# Reshaping a minibinder for a DUF192 protein

The target is a DUF192 domain-containing protein from a Spirochaetota bacterium, and the chain shown may be just one domain of it. Its site is built mostly from loops, with some helix and strand, and mixes aromatic side chains with charged ones.

Target sequence: MELNRNLMLRTRYSLIFLFIITIFSCTGSMEKITLQIGKSIYVVEVARTPEERQKGLMDRKEIPDKTGMLFVFENDRKLTFWMKNTHVPLSIAYISSAGIIKEIHDMEPESLAPVPSVHFVRYALELPKGAFQKEGLKEGDRITLPEGIFAP

Starting binder, 71 residues: MSKEKKKEIYEEFMEEVLGKGEFHFIDDPFFEAVKKFIKKHGLKGVDELLEALEAVDPELYESWKDVLKEV

A model of the two together, with the target as the first chain:
């Protein structure tokens, strides 16, 4: 009787844990790709639709090391991001259609200040704050993007 | 526009546009919300909104003035 009761408690805890994992997976499920960022491999989510771009990394409690989000646009344009409802510190790179980092900006959690690009760019890449410097990347450096990244 | 009207416009902009905004990427939905705000409050244009922001919260004004001028 006592052993069966302990087994039932373990089963209930496992179901609760599985439920939490399932909810997290559903809310964070987006296309993912790998990118060479300096000497490290990053796994980034890809935001292609207006809805995905508008949500971004908002409401995330944490962003694991060597992860981030790549924002993909159909045409070169100026971009503006802000950190409302974004709880983790980020750096954003504004990247040309050729994969050249044009600008890097640090962004503080919950800031209401907009972060506009100066250049016309095709991509924005958000990583944990300071990741570009840690990986030895700067403005003018190239990020190799997978072919067909902006294909429908 | 009176000092009291400027404060009212600022507070309602903070609540109705910036406070309601669930936008990580600032694009057309944000600019449409600003246009609707300007019309709802009978403002002559973005310049009157900017006057209210500058008078009440100069730091916010400096942060947003260039983005909002695109409206």
């Amino acid at each position: 009787m006592e052993l069966n009761r302990n087994l039932m408690l373990r089963t209930r805890y496992s179901l609760i844990f599985l439920f939490i994992i399932t909810i997290f997976s559903c809310t964070g499920s987006m296309e993912k790709i790998t990118l060479q960022i300096g000497k490290s491999i990053y796994v980034v989510e890809v935001a292609r639709t207006p809805e995905e771009r508008q949500k971004g990394l908002m409401d995330r409690k944490e962003i694991p090391d060597k992860t981030g989000m790549l924002f993909v646009f159909e045409n070169d344009r100026k971009l503006t991001f802000w950190m409302k409802n974004t709880h983790v510190p980020l750096s954003i790179a504004y990247i040309s259609s050729a994969g050249i980092i044009k600008e890097i900006h640090d962004m503080e959690p919950e800031s209401l200040a907009p972060v506009p690009s100066v250049h016309f760019v095709r991509y924005a890449l958000e990583l944990p704050k300071g990741a570009f410097q840690k990986e030895g990347l700067k403005e003018g450096d190239r990020i190799t993007l997978p072919e067909g990244i902006f294909a429908p | 526009m009176s000092k009291e009207k400027k404060k009212e416009i600022y507070e309602e902009f903070m609540e109705e546009v910036l406070g309601k905004g669930e936008f990580h990427f600032i694009d057309d939905p944000f600019f449409e919300a600003v246009k609707k705000f300007i019309k709802k409050h009978g403002l002559k244009g973005v310049d009157e909104l900017l006057e209210a922001l500058e008078a009440v919260d100069p730091e916010l004004y400096e942060s947003w003035k260039d983005v909002l001028k695109e409206v």

A binder loop lies across the site, with His24 and Ile26 pairing backbone to backbone with target Gln54, Thr80 and Trp82. The binder's first helix also meets Trp82, while its fourth rests against target Leu112 to Pro114. All structures and outcomes here are computed rather than measured, with each verdict resting on a predicted score for the interface.

## 1. Trp64Phe

Trp64Phe, in the binder's fourth helix, is far inferior by the score. Phenylalanine still lies against target Trp82 and Pro114, but it has no indole NH to donate to the backbone of Leu112. That missing hydrogen bond is a likely cause, and tryptophan stays.

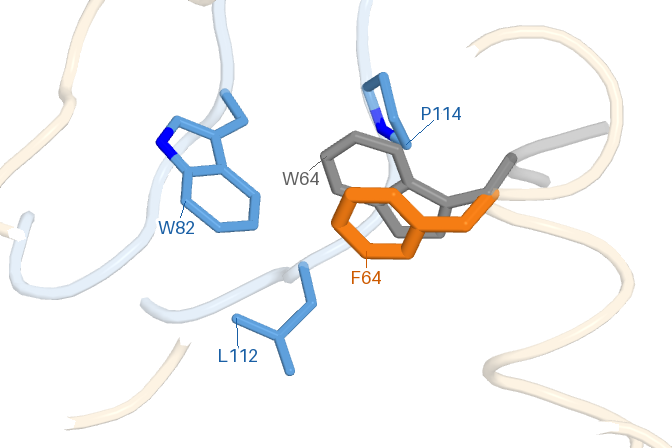
Trp64Phe is shown with the old side chain in gray, the new in orange, and target Trp82, Leu112 and Pro114 in blue. In every panel, a dashed line is a polar contact in that particular model; the text goes by what most predictions agree on, which may be fewer bonds.

## 2. Ile26Leu

The loop swap Ile26Leu is predicted to be helpful and enters the working design. Both isomers pair with the backbone of target Thr80 and touch Trp82. Elsewhere, binder Leu18 gains a backbone hydrogen bond to target Lys84, and binder Val67 reaches target Pro116, so moving the branch point may let the whole binder settle better.

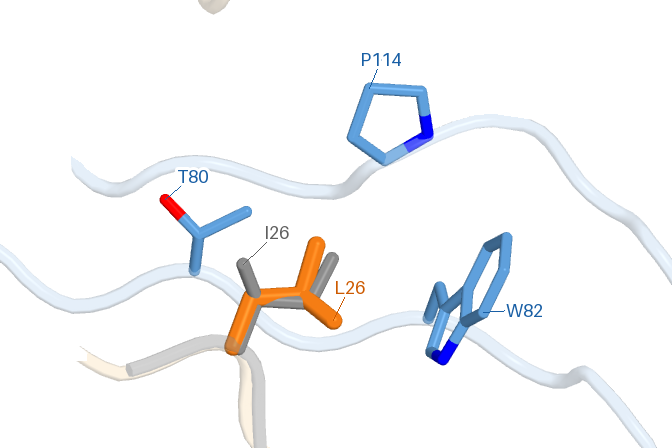
Ile26Leu appears beside target Thr80, Trp82 and Pro114.

## 3. Phe23Ile

Phe23Ile is predicted to be harmless, but brings no gain and is not kept. This loop position loses its contact with target Gln54 while its backbone still bonds to Trp82, suggesting that the ring contributes little.

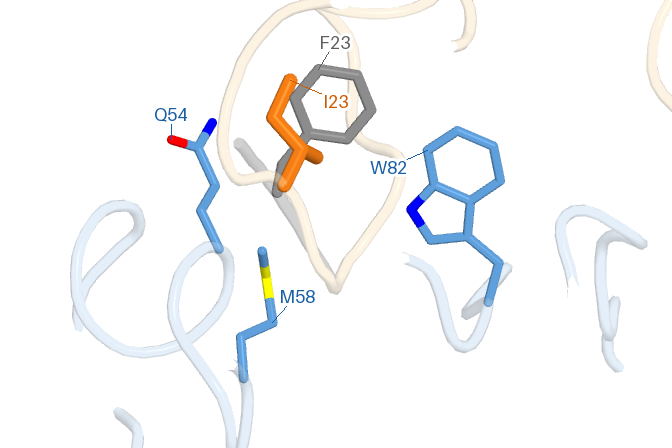
Phe23Ile is drawn with target Gln54, Met58 and Trp82.

## 4. Phe25Leu

With Phe25Leu, the design is inferior by the score and is set aside. The ring spans target Arg53, Phe73, Arg77, Leu79 and Phe81, whereas leucine misses Arg77 and Leu79. Binder Leu18 also loses its bond to target Lys84. Either loss could matter in this version of the binder.

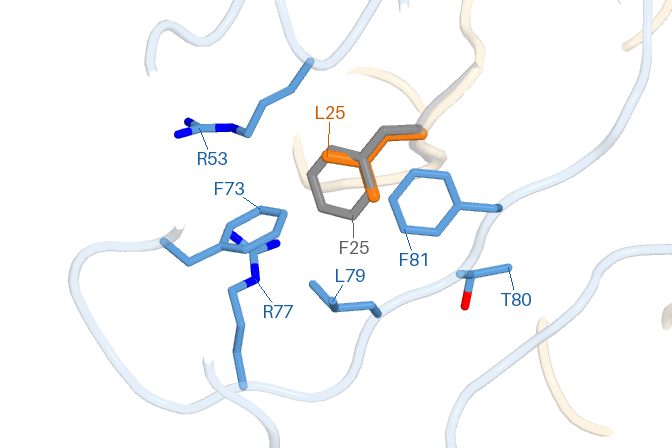
Phe25Leu sits among target Arg53, Phe73, Arg77, Leu79 and Phe81.

## 5. Phe23Leu and Leu26Phe

Together, Phe23Leu and Leu26Phe are predicted to be harmful, and neither is retained. Both positions keep their partners, but the backbones of binder Leu18, Gly19 and Gly21 let go of target Lys84. New contacts with target Gln54 apparently fail to compensate, though the cost cannot be assigned to one swap.

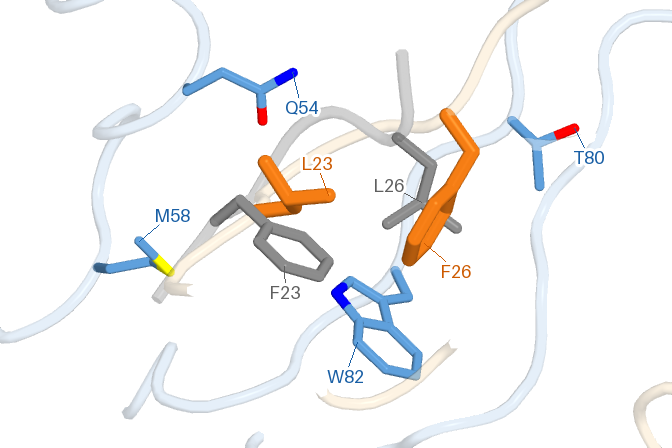
Phe23Leu and Leu26Phe are shown against target Gln54, Met58, Thr80 and Trp82.

## 6. Phe25Pro and Leu26Ile

Combining Phe25Pro with the reversion Leu26Ile gives a design far inferior by the score, so both are dropped. Proline touches only target Arg53 and Phe81, and its ring restricts the backbone, which may strain the loop. Isoleucine keeps the local contacts but undoes an earlier gain, so proline need not be the whole explanation.

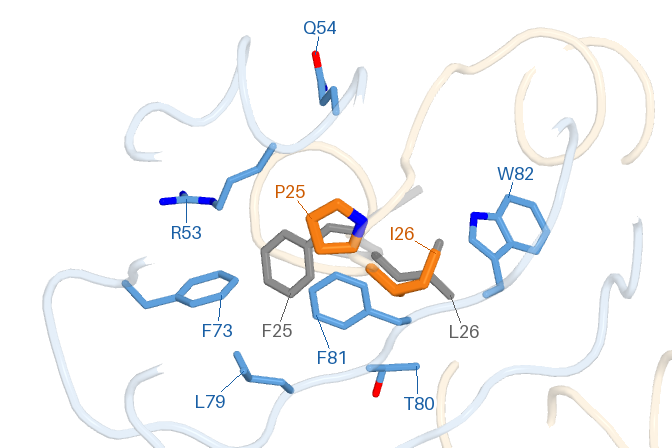
Phe25Pro and Leu26Ile appear with target Arg53, Phe73, Thr80, Phe81 and Trp82.

## 7. Phe25Glu

Phe25Glu is predicted to be harmful and is discarded. Glutamate forms a salt bridge with target Arg53 and still meets Phe73 and Phe81, but loses Arg77 and Leu79. The ion pair may not repay the cost of stripping water from a carboxylate beside aromatic rings.

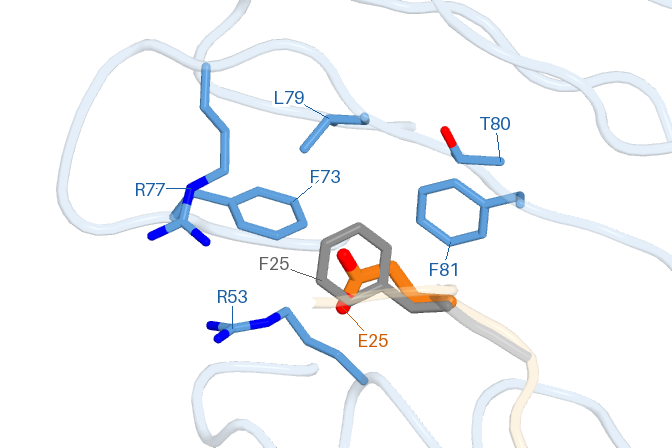
Phe25Glu is drawn among target Arg53, Phe73, Arg77 and Phe81.

## 8. Leu18Phe and Glu70Arg

Leu18Phe and Glu70Arg, in the first and fourth helices, leave the score about level and are not adopted. The new ring adds target Leu112 to its contact with Trp82, while the arginine only grazes Thr80. Losses elsewhere, including binder Gly19's bond to target Lys84, may offset the extra packing.

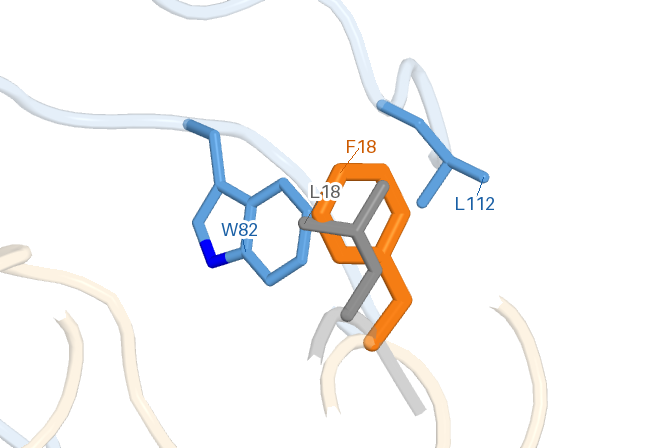
Leu18Phe is shown beside target Trp82 and Leu112.

## 9. Glu22Gly

Glu22Gly is predicted to be harmless, and the working design stays as it is. Glycine removes a negative charge near target Asp59 and bonds to Asn85 through its backbone. However, binder Leu18, Gly19 and Gly21 lose their bonds to target Lys84, so a looser loop may cancel the relief from repulsion.

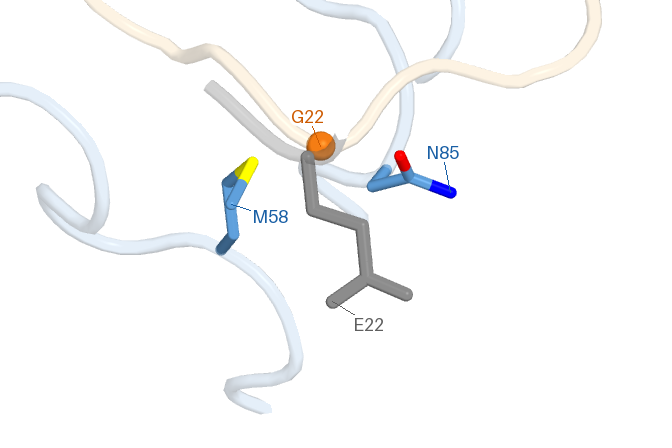
Glu22Gly appears next to target Met58 and Asn85.

## 10. Phe25Tyr

By the score, Phe25Tyr is roughly equivalent, so phenylalanine remains. Tyrosine preserves the packing against target Arg53, Phe73, Leu79 and Phe81, giving up only Arg77. There seems to be room for the hydroxyl, but no reward for it.

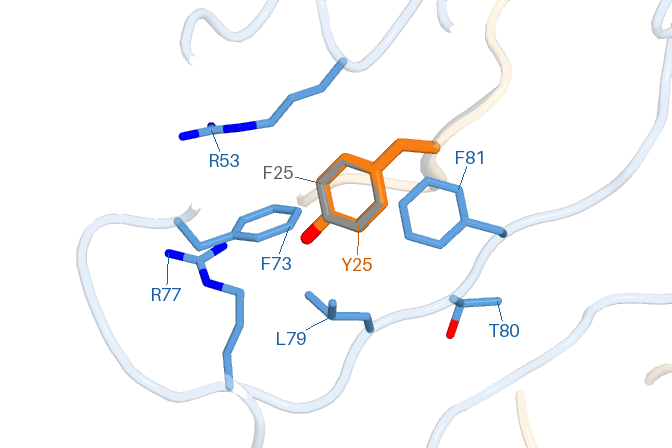
Phe25Tyr sits among target Arg53, Phe73, Arg77, Leu79 and Phe81.

## 11. Phe31Trp

In the second helix, Phe31Trp is superior by the score and joins the working design. Phenylalanine has no consistent contact with the target, but the larger indole reaches Thr80. Binder Asp28 also gains a salt bridge to target Arg77, which binder Phe25 stops touching. The benefit could come from the direct contact or from this rearrangement.

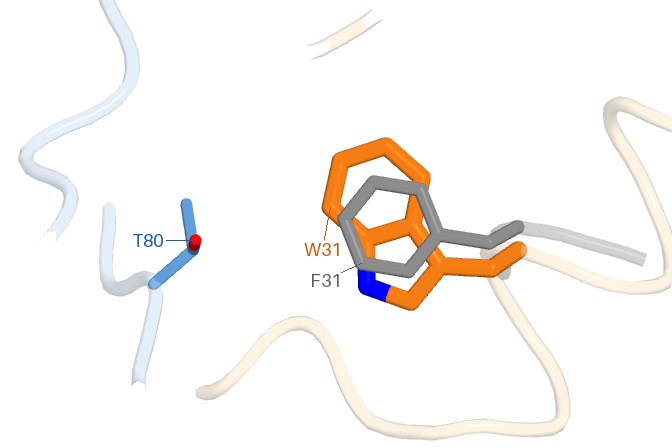
Phe31Trp is drawn with target Thr80.

## 12. Glu22Arg and Phe25Leu

The pair Glu22Arg and Phe25Leu is predicted to be helpful, and both are carried forward. Where glutamate hydrogen-bonds to target Asn85, arginine lies against it and forms a salt bridge with Asp59. Leucine keeps target Phe73 and Phe81, loses Arg53 and Leu79, and adds a backbone bond to Gln54.

The charge reversal is a tempting explanation, since Phe25Leu alone is inferior in design 4. But the surrounding binder now differs, and no design isolates Arg22. Binder Trp31, meanwhile, loses its contact with target Thr80.

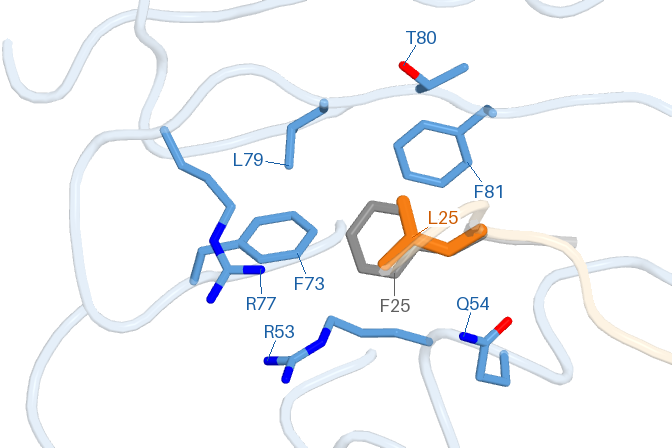
Phe25Leu is shown with target Arg53, Gln54, Phe73 and Phe81.

## 13. Leu25Val

Leu25Val makes little difference to the score and is not kept. Valine holds the backbone bond to target Gln54 and the contact with Phe81, trading Phe73 for Arg53. A smaller hydrophobic side chain appears sufficient in this setting.

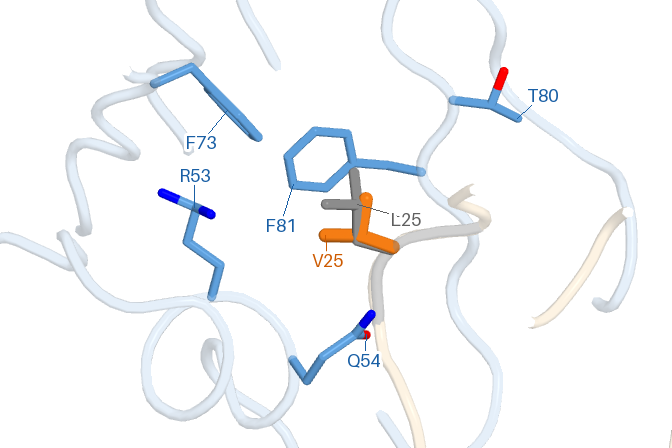
Leu25Val appears among target Arg53, Gln54, Phe73 and Phe81.

## 14. Lys20Ala and Val67Thr

Lys20Ala with Val67Thr is predicted to be harmless, though neither goes forward. The loop lysine only brushes target Lys84, whereas alanine bonds to it through the backbone. On the fourth helix, the more polar threonine keeps target Pro114 but loses Pro116. These effects may be small, or they may cancel.

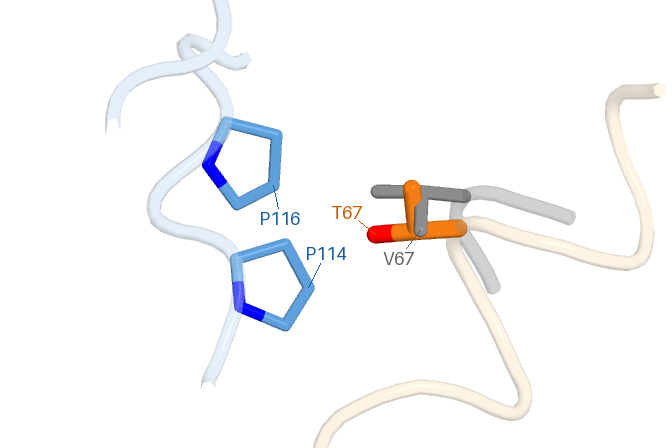
Val67Thr is drawn against target Pro114 and Pro116.

## 15. Leu25Tyr

Leu25Tyr scores on a par with the working design, which retains leucine. Tyrosine recovers target Arg53 and Leu79 and hydrogen-bonds to Arg77, but both it and binder His24 give up contacts with target Gln54. The loop seems to have two comparable ways of sitting here.

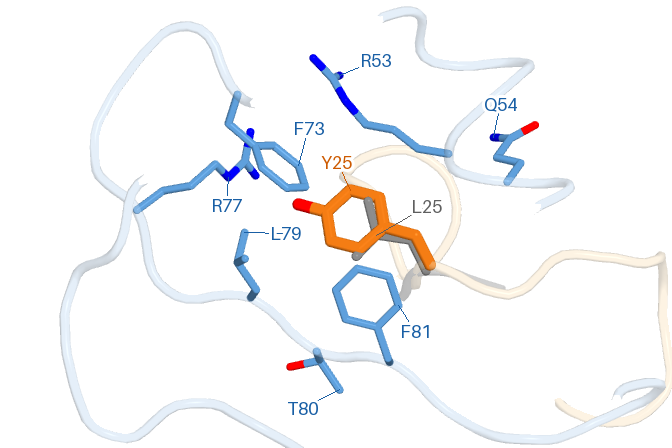
Leu25Tyr is shown among target Arg53, Gln54, Phe73, Arg77 and Leu79.

## 16. His24Phe and Leu26Trp

His24Phe plus Leu26Trp is predicted to be very harmful and is rejected. Histidine nestles among target Gly56, Met58, Phe71 and Phe81, hydrogen-bonding to Glu126 and the backbone of Trp82. A phenyl ring cannot make those bonds.

The binder slips along the site: Phe24 now pairs with target Thr80, Trp26 pairs with target Lys78, and Arg22 loses its bridge to target Asp59. Removing the polar anchor, adding bulk at position 26, or both could drive this shift.

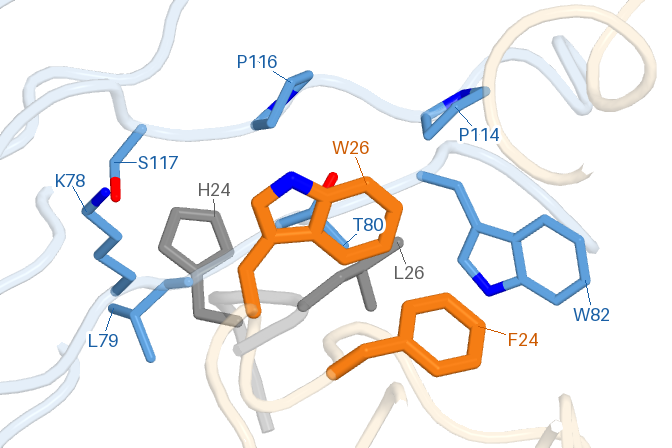
His24Phe and Leu26Trp appear with target Lys78, Thr80, Trp82 and Pro116, with the old binder overlaid on the new pose.

## 17. Phe23Lys

Phe23Lys is predicted to be harmless, without earning a place. Lysine loses target Gln54 but still lies against Trp82 and keeps the backbone bond to it. As with isoleucine, the main chain seems to matter more than the side chain.

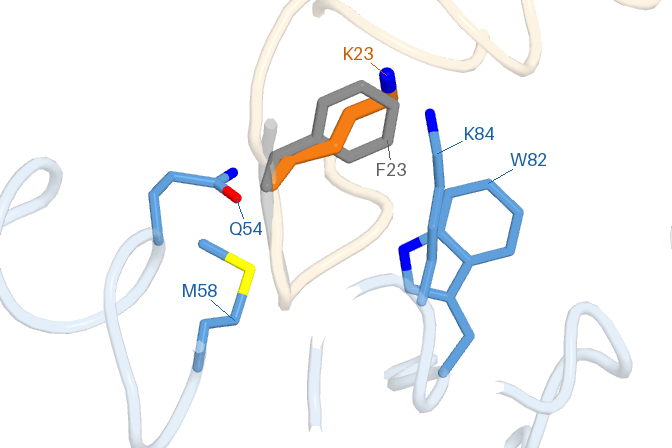
Phe23Lys is drawn beside target Gln54, Met58, Trp82 and Lys84.

## 18. Leu60Pro

Leu60Pro is far inferior by the score, and leucine stays. It only skims target Leu112, so the loss of that contact hardly explains the result. Proline lacks the amide hydrogen that a helix uses and probably distorts the fourth helix. Consistent with that, binder Ser63 comes away from target Ala113.

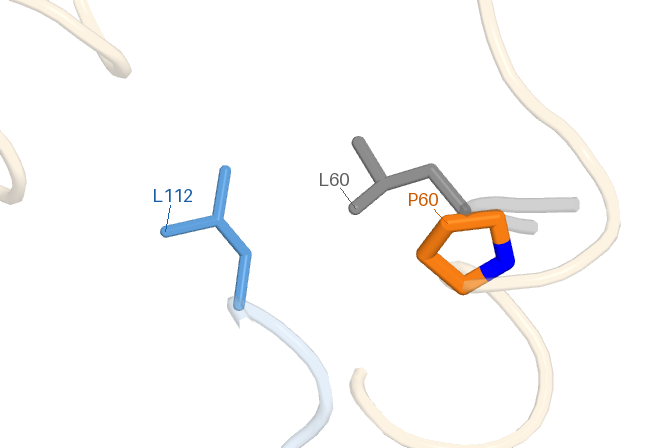
Leu60Pro is shown near target Leu112.

## 19. Leu25Lys

Leu25Lys is predicted to be strongly harmful and is not taken up. Lysine preserves the contacts with target Gln54, Phe73 and Phe81, but puts a positive charge close to Arg77. Repulsion, along with the cost of holding a charge against aromatic rings, is the likely reason.

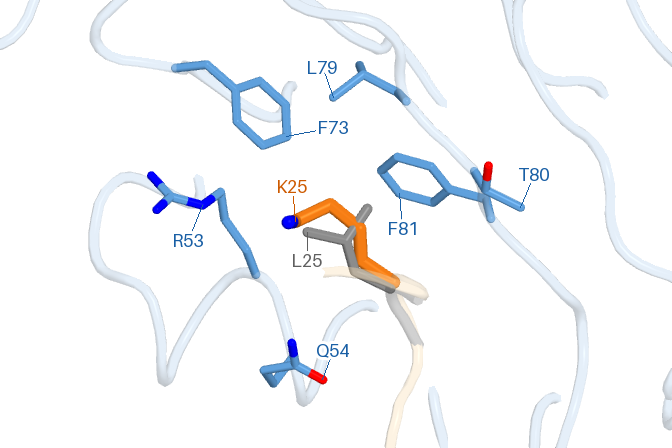
Leu25Lys sits among target Arg53, Gln54, Phe73 and Phe81.

## The resulting binder

The best overall is design 12, which carries Glu22Arg, Phe25Leu, Ile26Leu and Phe31Trp. It is far superior to the start by the score, and its interface is predicted with confidence.

Final sequence: MSKEKKKEIYEEFMEEVLGKGRFHLLDDPFWEAVKKFIKKHGLKGVDELLEALEAVDPELYESWKDVLKEV

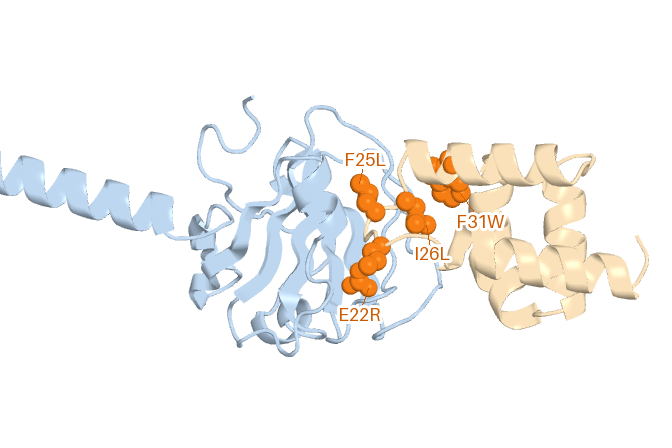
The final complex has the target in pale blue and the binder in pale orange, with side chains that differ from the start as orange spheres.

## What this target wants

The predictions favor a binder loop whose backbone bonds to target Gln54, Thr80, Trp82 and Lys84. At its center, they favor histidine at binder position 24, reaching target Glu126, and leucine at 26, against target Thr80 and Trp82. On either side, binder Arg22 and Asp27 complement target Asp59 and Arg77, although Arg22 is favored only as part of a pair.

Binder position 25 suits an uncharged side chain against target Phe73 and Phe81. Phenylalanine and tyrosine do best before Arg22 and Trp31 arrive, while leucine, valine and tyrosine are comparable afterward. Position 23 tolerates both isoleucine and lysine.

Beyond the loop, the predictions favor tryptophan at binder position 31, despite its lack of a lasting target contact, and at 64, where it combines packing with a hydrogen bond to target Leu112. They argue against either charge at binder position 25, proline in the fourth helix and probably in the loop, and replacing His24 and Leu26 together with larger aromatics.